# Recognition of an aromatic patch on RlmN 1

A phenylalanine projects from a helix of the target, flanked by two more, one a helical turn away and one in a nearby loop. The target was the radical SAM core domain of the probable dual-specificity RNA methyltransferase RlmN 1 from *Protochlamydia amoebophila*, and the binder was a 90-residue miniprotein.

Target sequence: MQAGGTLCISSQIGCQMGCAFCETGRMGLLRNLTTQEILSQLFIAKFRLHFSVRNIVFMGMGEPFDNYDTVMHAFRILTDSHGFGLGNNRITISTSGCLEGIYRLLQETTPLPNLAVSLNAPNDELRNKLMPINKKYPLKELYQAIYDFCKQTSKQVLIAYVLIKEQNDSIEHAKQLTNFLSGLNVKINLIPYNPQSRDRFQSPEQSTLENFTSYLREKGFYTLLR

Starting binder: MSLIERAVKKIEERLGIKVSSDFFAEMFGVYTDDFSEEEKEEAIDKGLDEAIDAVEKKRKKNGKEHKGKDNEDLLEVLEIFVEYLIKMKQ

Folding the sequences together gives this model.
């Protein structure tokens, strides 16, 4: 059976998270999407553009857990076997670390989506700089939320880490990252930064990407470099 | 009975499947947001019938029973139905 396509969908117009390297962070938050607007992204892709949609990731615009009820309503409609019928393991919700949303998800009585966490830094000092949400939800508390999710659901959490030249891409950062992730049931997705016009940030050199990746793998983490 | 309930019942009875009313309502709403009530009724009473007819005809030609994958017949009907809705809009 051939692999199907992955549809990346948005949960908000704009995003209040304010990530320094994220296009949506520059916009600020304009509003939440409705259930219909979230679902219309699938309906247009599937029925108008005729894309084969096999997986859905909430990795577009917005923080899904800032629009929790609407996103979860859409999730339930997407996974209804008498509707679109996508398996719950084919849908991933990505969060910048909104702990309230993670713990709300653990209280749901229905099958759960996969969870991804946009981590992007291995220590609080750097994460405060890159992702202001870290001031509200520091790494120690984020660690506990990821641990609780993995333990309660038996699911593996995807850790996203955008590698930004001379910001978070040193071997010392890789060491800190493996120390932080120790004891968690995770896999790591390393993403080279893609510069924007007039960007203060740059993509690391290929050798830096490879060295960072190799360090994580040698420490026993399943790691994919995109 | 609401228009959505009529549409869902029509699909369920004609194809022998279960249909999520919420899923249908959201799909229909996306493509008919600017329709009059008369246009919405025409879509259900004519357009949906044509889509169901096409799927039933295709199943008989291929020898396929209507009890395929849980949602395959529904999604096939909706593909045809959405094309009808887009043409009504033009």
């Amino acid at each position: 059976m051939q692999a199907g396509g992955t549809l990346c969908i948005s949960s908000q117009i704009g995003c209040q998270m304010g990530c320094a390297f994220c296009e949506t962070g520059r916009m600020g938050l304009l509003r939440n999407l409705t259930t219909q607007e979230i679902l219309s992204q699938l309906f247009i892709a599937k029925f108008r553009l005729h894309f084969s949609v096999r997986n859905i990731v909430f990795m577009g615009m917005g923080e899904p857990f800032d629009n929790y009820d609407t996103v979860m309503h859409a999730f339930r409609i997407l996974t209804d076997s008498h509707g679109f019928g996508l398996g719950n393991n084919r849908i991933t919700i990505s969060t910048s670390g909104c702990l309230e949303g993670i713990y709300r998800l653990l209280q749901e009585t229905t099958p759960l989506p996969n969870l991804a966490v946009s981590l992007n830094a291995p220590n609080d000092e750097l994460r405060n700089k890159l992702m202001p949400i870290n001031k509200k939800y520091p790494l120690k508390e984020l660690y506990q939320a990821i641990y609780d999710f993995c333990k309660q659901t038996s699911k593996q959490v995807l850790i996203a880490y955008v590698l930004i030249k001379e910001q978070n891409d040193s071997i010392e950062h890789a060491k800190q990252l493996t120390n932080f992730l120790s004891g968690l049931n995770v896999k790591i997705n390393l993403i080279p930064y893609n510069p924007q016009s007039r960007d203060r940030f740059q993509s690391p050199e290929q050798s830096t990407l490879e060295n960072f990746t190799s360090y994580l793998r040698e420490k026993g983490f399943y790691t994919l470099l995109r | 009975m609401s228009l959505i309930e009529r549409a869902v019942k029509k699909i369920e009875e004609r194809l022998g499947i279960k249909v999520s009313s919420d899923f249908f309502a959201e799909m229909f709403g996306v493509y008919t947001d600017d329709f009059s009530e008369e246009e919405k009724e025409e879509a259900i009473d004519k357009g949906l019938d044509e889509a169901i007819d096409a799927v039933e005809k295709k199943r008989k030609k291929n020898g396929k029973e209507h009890k395929g994958k849980d949602n395959e017949d529904l999604l096939e009907v909706l593909e045809i139905f959405v094309e009808y809705l887009i043409k009504m809009k033009q």

The binder's second and fourth helices lay against that central residue, target F43, and its neighbors F47 and F84. All structures and outcomes here were computed, and none was measured in a laboratory. Each variant was compared with its parent, the best design up to that point.

## 1. S20Y/Y31M/N71H

These replacements were predicted to diminish binding. Binder M31 spread over target F43, I44, F47 and R48 but lacked tyrosine's hydrogen bond to the F43 backbone. Binder Y20 reached target I77, while H71 kept a hydrogen bond to the target backbone at F84 and lost the one at G83. Binder L74 and L75 also left that loop, which may have outweighed the gains.

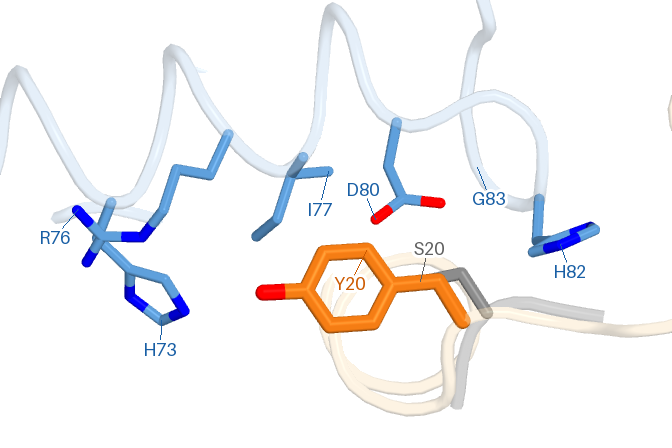
S20Y near target I77, D80 and H82, with the old side chain gray, the new one orange and target residues blue. Only one of the repeated predictions is pictured each time, with dashes for its possible hydrogen bonds; only those that persist from model to model count as bonds in the text.

## 2. L75H

Predicted binding was essentially unchanged. Like leucine, binder H75 rested against target F84, and it added hydrogen bonds to the backbone of G83 and F84. Their benefit may have been offset by the cost of stripping water from a polar ring. The parent was retained.

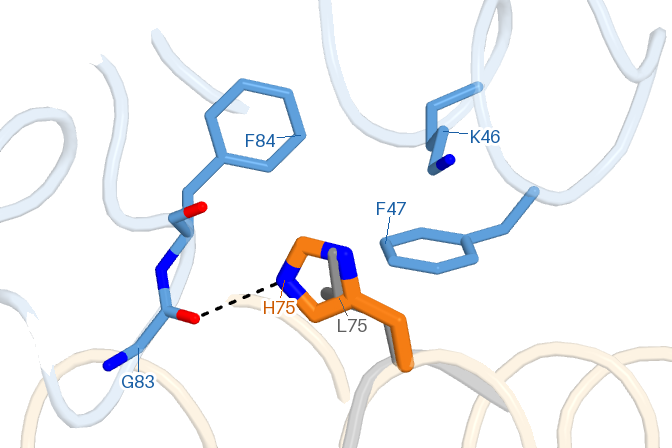
L75H beside target G83 and F84.

## 3. N71L

This variant was expected to be a much weaker binder, and no reliable complex was obtained. Binder N71 had hydrogen-bonded to the backbone of target G83 and F84. Leucine is similar in size but cannot make such bonds with its side chain, suggesting that the asparagine amide anchored the binder to this loop.

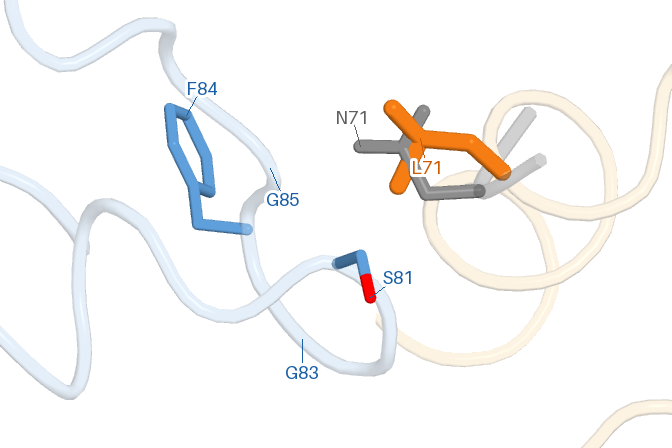
N71L near target G83, F84 and G85.

## 4. Y31L

Predicted binding was reduced. Binder Y31 had hydrogen-bonded to the backbone of target F43, whereas L31 made no lasting contact. Binder E26 also lost its hold on target Q36 and F43. The shorter, branched side chain probably could not reach the surface as the ring had.

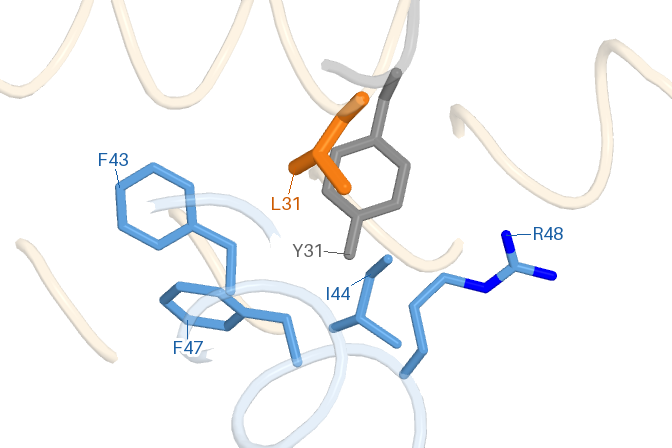
Y31L near target F43, I44, F47 and R48.

## 5. F23M/E26K/E79W

The combination was predicted to diminish binding sharply. The binder shifted, M23 lost the contact that phenylalanine had made with target F43, and K26 moved from target Q36, L39 and F43 to H73 and I77. Binder W79 touched target F43 and F47 but gave up the salt bridge to K46. Any of these losses could have contributed.

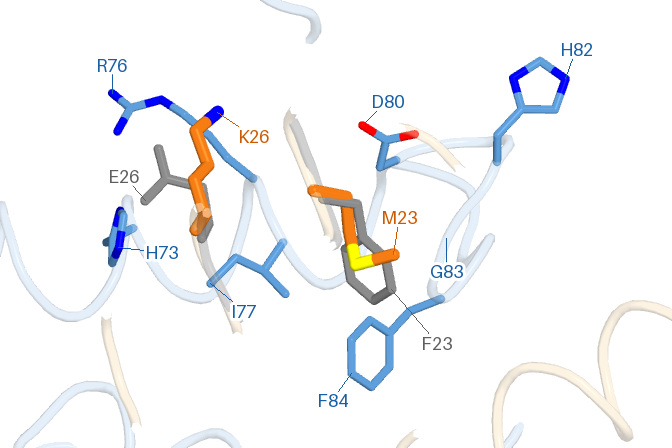
F23M/E26K near target H73, I77 and F84, with the old binder laid onto the new pose.

## 6. S2T/E26H/M27F

Predicted binding was improved, and this variant became the parent. Methionine 27 of the binder had touched only target F43, but F27 spanned F43 and F47, plausibly a better match for an aromatic surface. Binder H26 lay against target T35, L39 and I77, without glutamate's hydrogen bond to Q36, and binder D22 gained one to target H73. Binder position 2 stayed outside the interface.

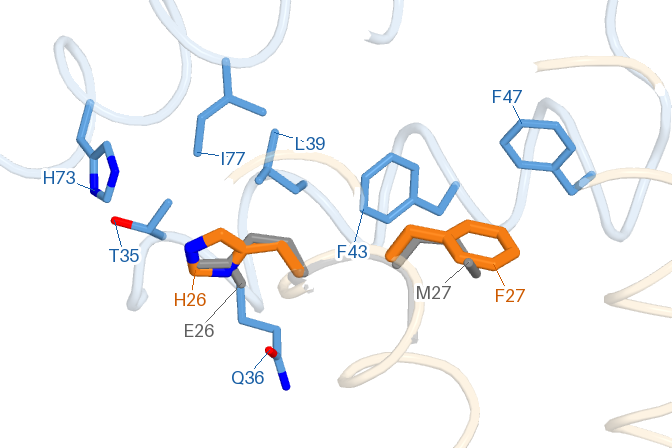
E26H/M27F among target T35, L39, F43, F47 and I77.

## 7. D22Q/F23E/V82F

A far weaker binder was expected, and the model found no dependable placement for it. Binder F23 had nestled among target F43, I77, G83 and F84, where a carboxylate would be costly to bury. That was a likely cause, although Q22 also removed a charge near target H73, and F82 added bulk beside target F47.

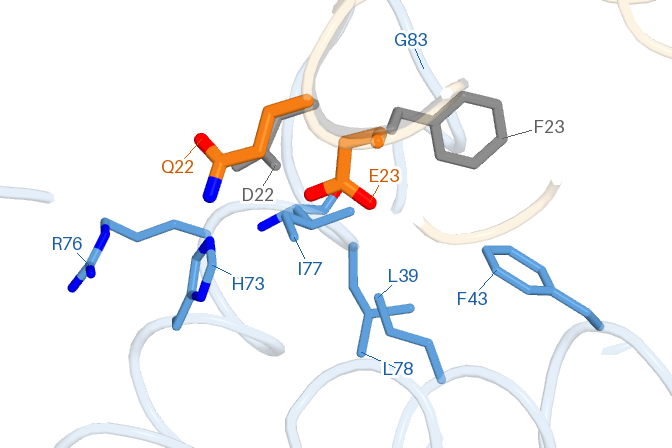
D22Q/F23E near target F43, H73 and I77, with the variant laid onto the earlier design's pose.

## 8. D22L/F23Y/I86F

Predicted binding was greatly reduced. Binder L22 still touched target I77 but lost the hydrogen bond to H73, while Y23 and F86 kept their predecessors' partners. The contacts hardly explained so large a decline, though the tyrosine hydroxyl may have suited its nonpolar surroundings poorly.

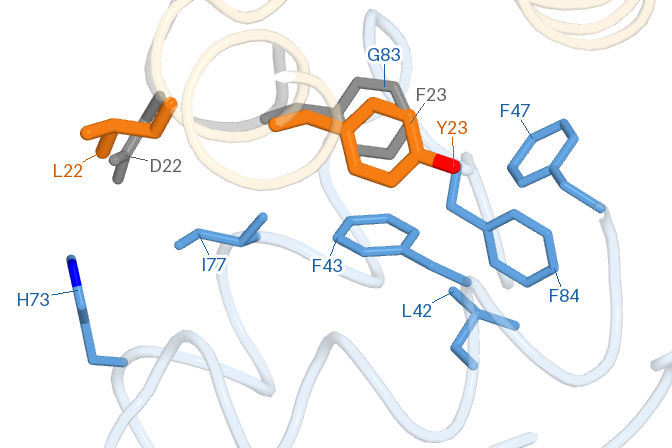
D22L/F23Y near target F43, H73, I77 and F84.

## 9. F27I/L75I/V82A

These changes were predicted to diminish binding markedly. Binder I27 touched target F43 but no longer F47, and A82 withdrew from F47 too. Binder I75 reached F47 while keeping F84, but binder Y31 no longer lay against F43. Thinner coverage of the target's helical phenylalanines was a plausible explanation.

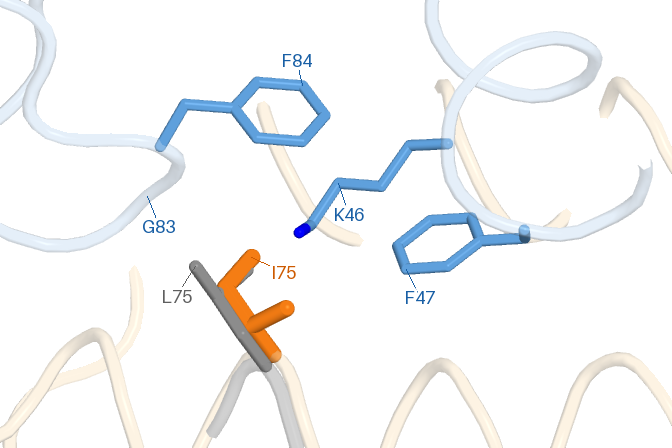
L75I beside target F47 and F84.

## 10. V30K/K69L/L78K

The variant was expected to be a much weaker binder and yielded no trustworthy complex. Binder V30 had lain against target Q36, S40 and F43, and L78 against F47, so both new lysines probably brought charge onto nonpolar surfaces. Binder K69 had only grazed target G85.

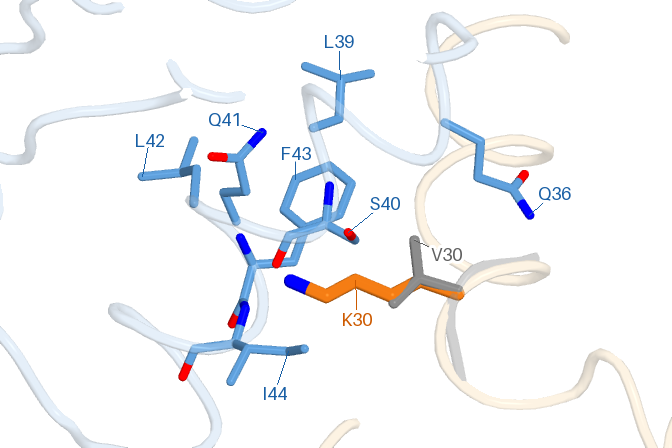
V30K near target Q36, S40 and F43, with the variant laid onto the earlier design's pose.

## 11. D22E

This replacement was predicted to boost binding and was carried forward. Binder E22 preserved the hydrogen bond to target H73 and the contact with I77, and now also lay against H73. The extra methylene apparently offered a better reach. Binder H26 moved from target I77 toward F43 and hydrogen-bonded to Q36, while binder N71 kept its bond to target F84 but lost that to G83.

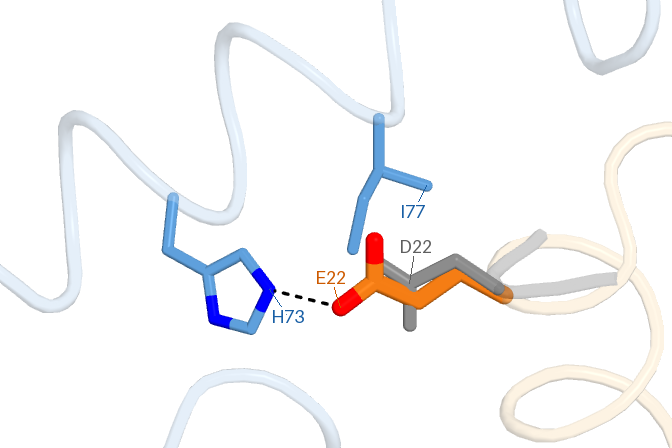
D22E beside target H73 and I77.

## 12. N71W/V82W/E83L

Predicted binding fell steeply, and no credible binding mode emerged. Binder W71 removed the amide that had bonded to the target F84 backbone, recalling variant 3, and W82 may have crowded target F47. Binder E83 had merely brushed target H50.

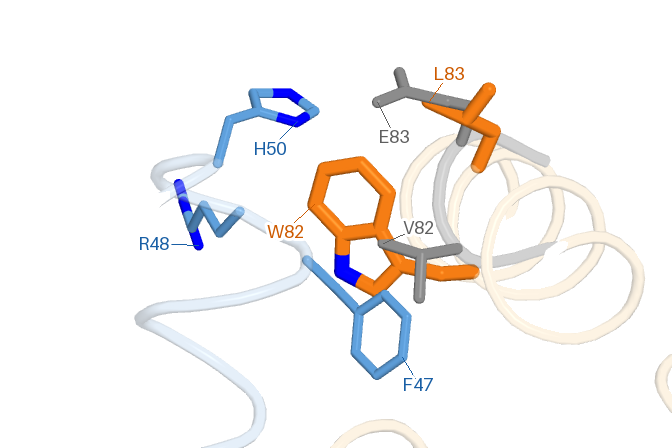
V82W/E83L near target F47, R48 and H50.

## 13. K10R/H26L/Y31F

Predicted binding was about the same, so the parent stayed. Binder F31 exchanged the hydrogen bond to the target F43 backbone for broad contact with F43, I44, F47 and R48. Binder L26 touched target Q36, L39 and I77 without histidine's hydrogen bond, and R10 remained away from the target. Set beside Y31L, this suggested that the ring at position 31 mattered more than its hydroxyl.

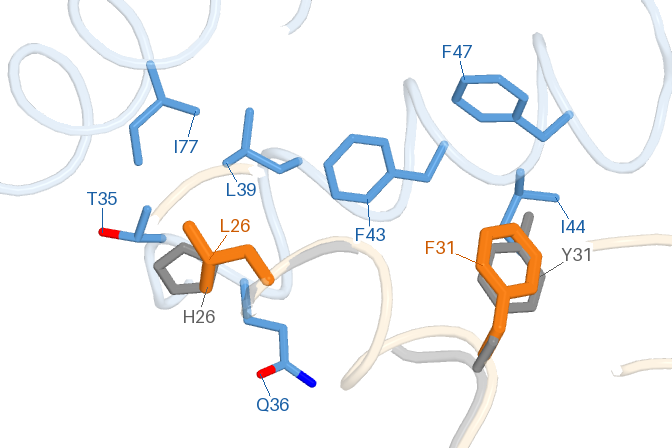
H26L/Y31F among target Q36, L39, F43, I44 and F47.

## 14. V30T/Y31F/I86E

This variant was expected to be a stronger binder and became the parent. Binder T30, shaped much like valine, stayed against target F43, left Q36, reached I44 and hydrogen-bonded to S40. Binder F31 covered target F43, F47 and R48. Where isoleucine had scarcely met R48, binder E86 formed a salt bridge, although binder K89 now placed a like charge nearby. The new polar pairings may have helped, but neither was tested alone.

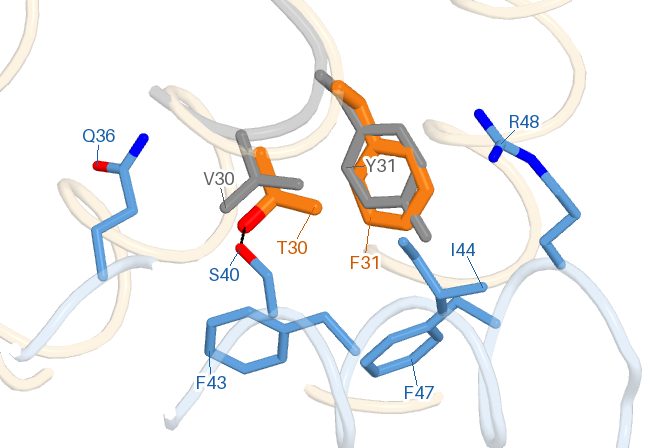
V30T/Y31F near target S40, F43, F47 and R48.

## 15. H26F/G29S/T30V

No appreciable change in binding was predicted, and the parent was kept. Binder F26 extended to target H73 and I77 and retained a hydrogen bond to Q36, now involving backbone. Binder V30 lost the bond to target S40 and the contact with I44, while S29, like glycine, only skimmed target Q36. Gains and losses may have cancelled.

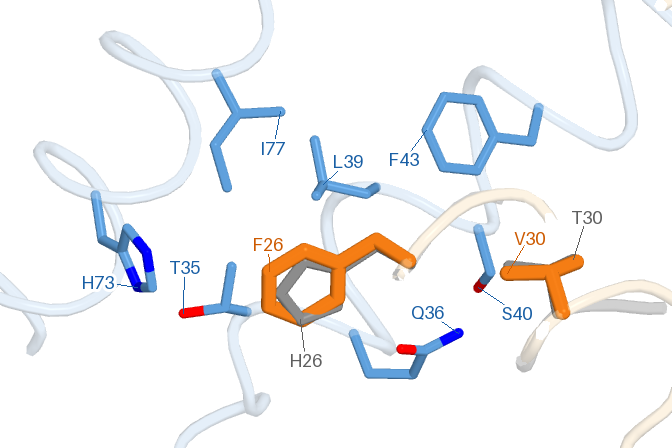
H26F/T30V near target Q36, S40, F43, H73 and I77.

## What the predictions favored

Variant 14 was the best design, carrying S2T/D22E/E26H/M27F/V30T/Y31F/I86E. Its interface was modelled with confidence, and it was predicted to bind far better than the starting binder.

Final binder: MTLIERAVKKIEERLGIKVSSEFFAHFFGTFTDDFSEEEKEEAIDKGLDEAIDAVEKKRKKNGKEHKGKDNEDLLEVLEIFVEYLEKMKQ

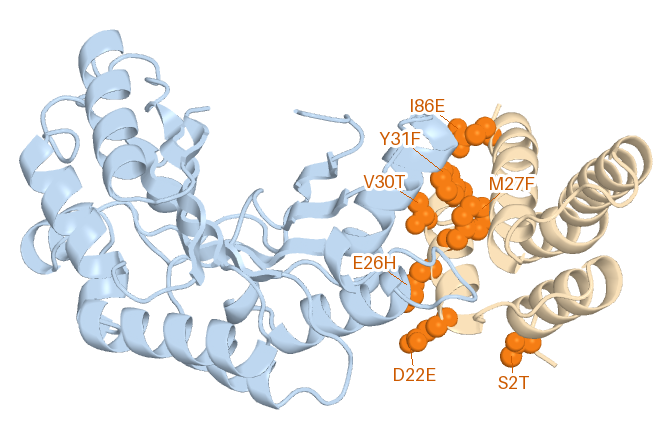
The final complex, with the target pale blue, the binder pale orange and side chains that differ from the start as orange spheres.

The predictions favored a nonpolar cover over target F43, F47 and F84: phenylalanine at binder positions 23 and 27, an aromatic ring at 31, and aliphatic L78 and V82. Around it they favored polar partners, namely binder N71 for the target F84 backbone and E22 for target H73. The best design also paired binder E79 with target K46, T30 with S40, and E86 with R48, though these were not tested individually. Binder position 75 tolerated leucine or histidine, and position 26 accepted histidine, leucine or phenylalanine in the combinations tried.

The predictions argued most directly against leucine at binder positions 31 and 71. Combined replacements also cautioned against charge at 23, 30 or 78, departures from phenylalanine at 23 or 27, and much larger or smaller side chains at 82.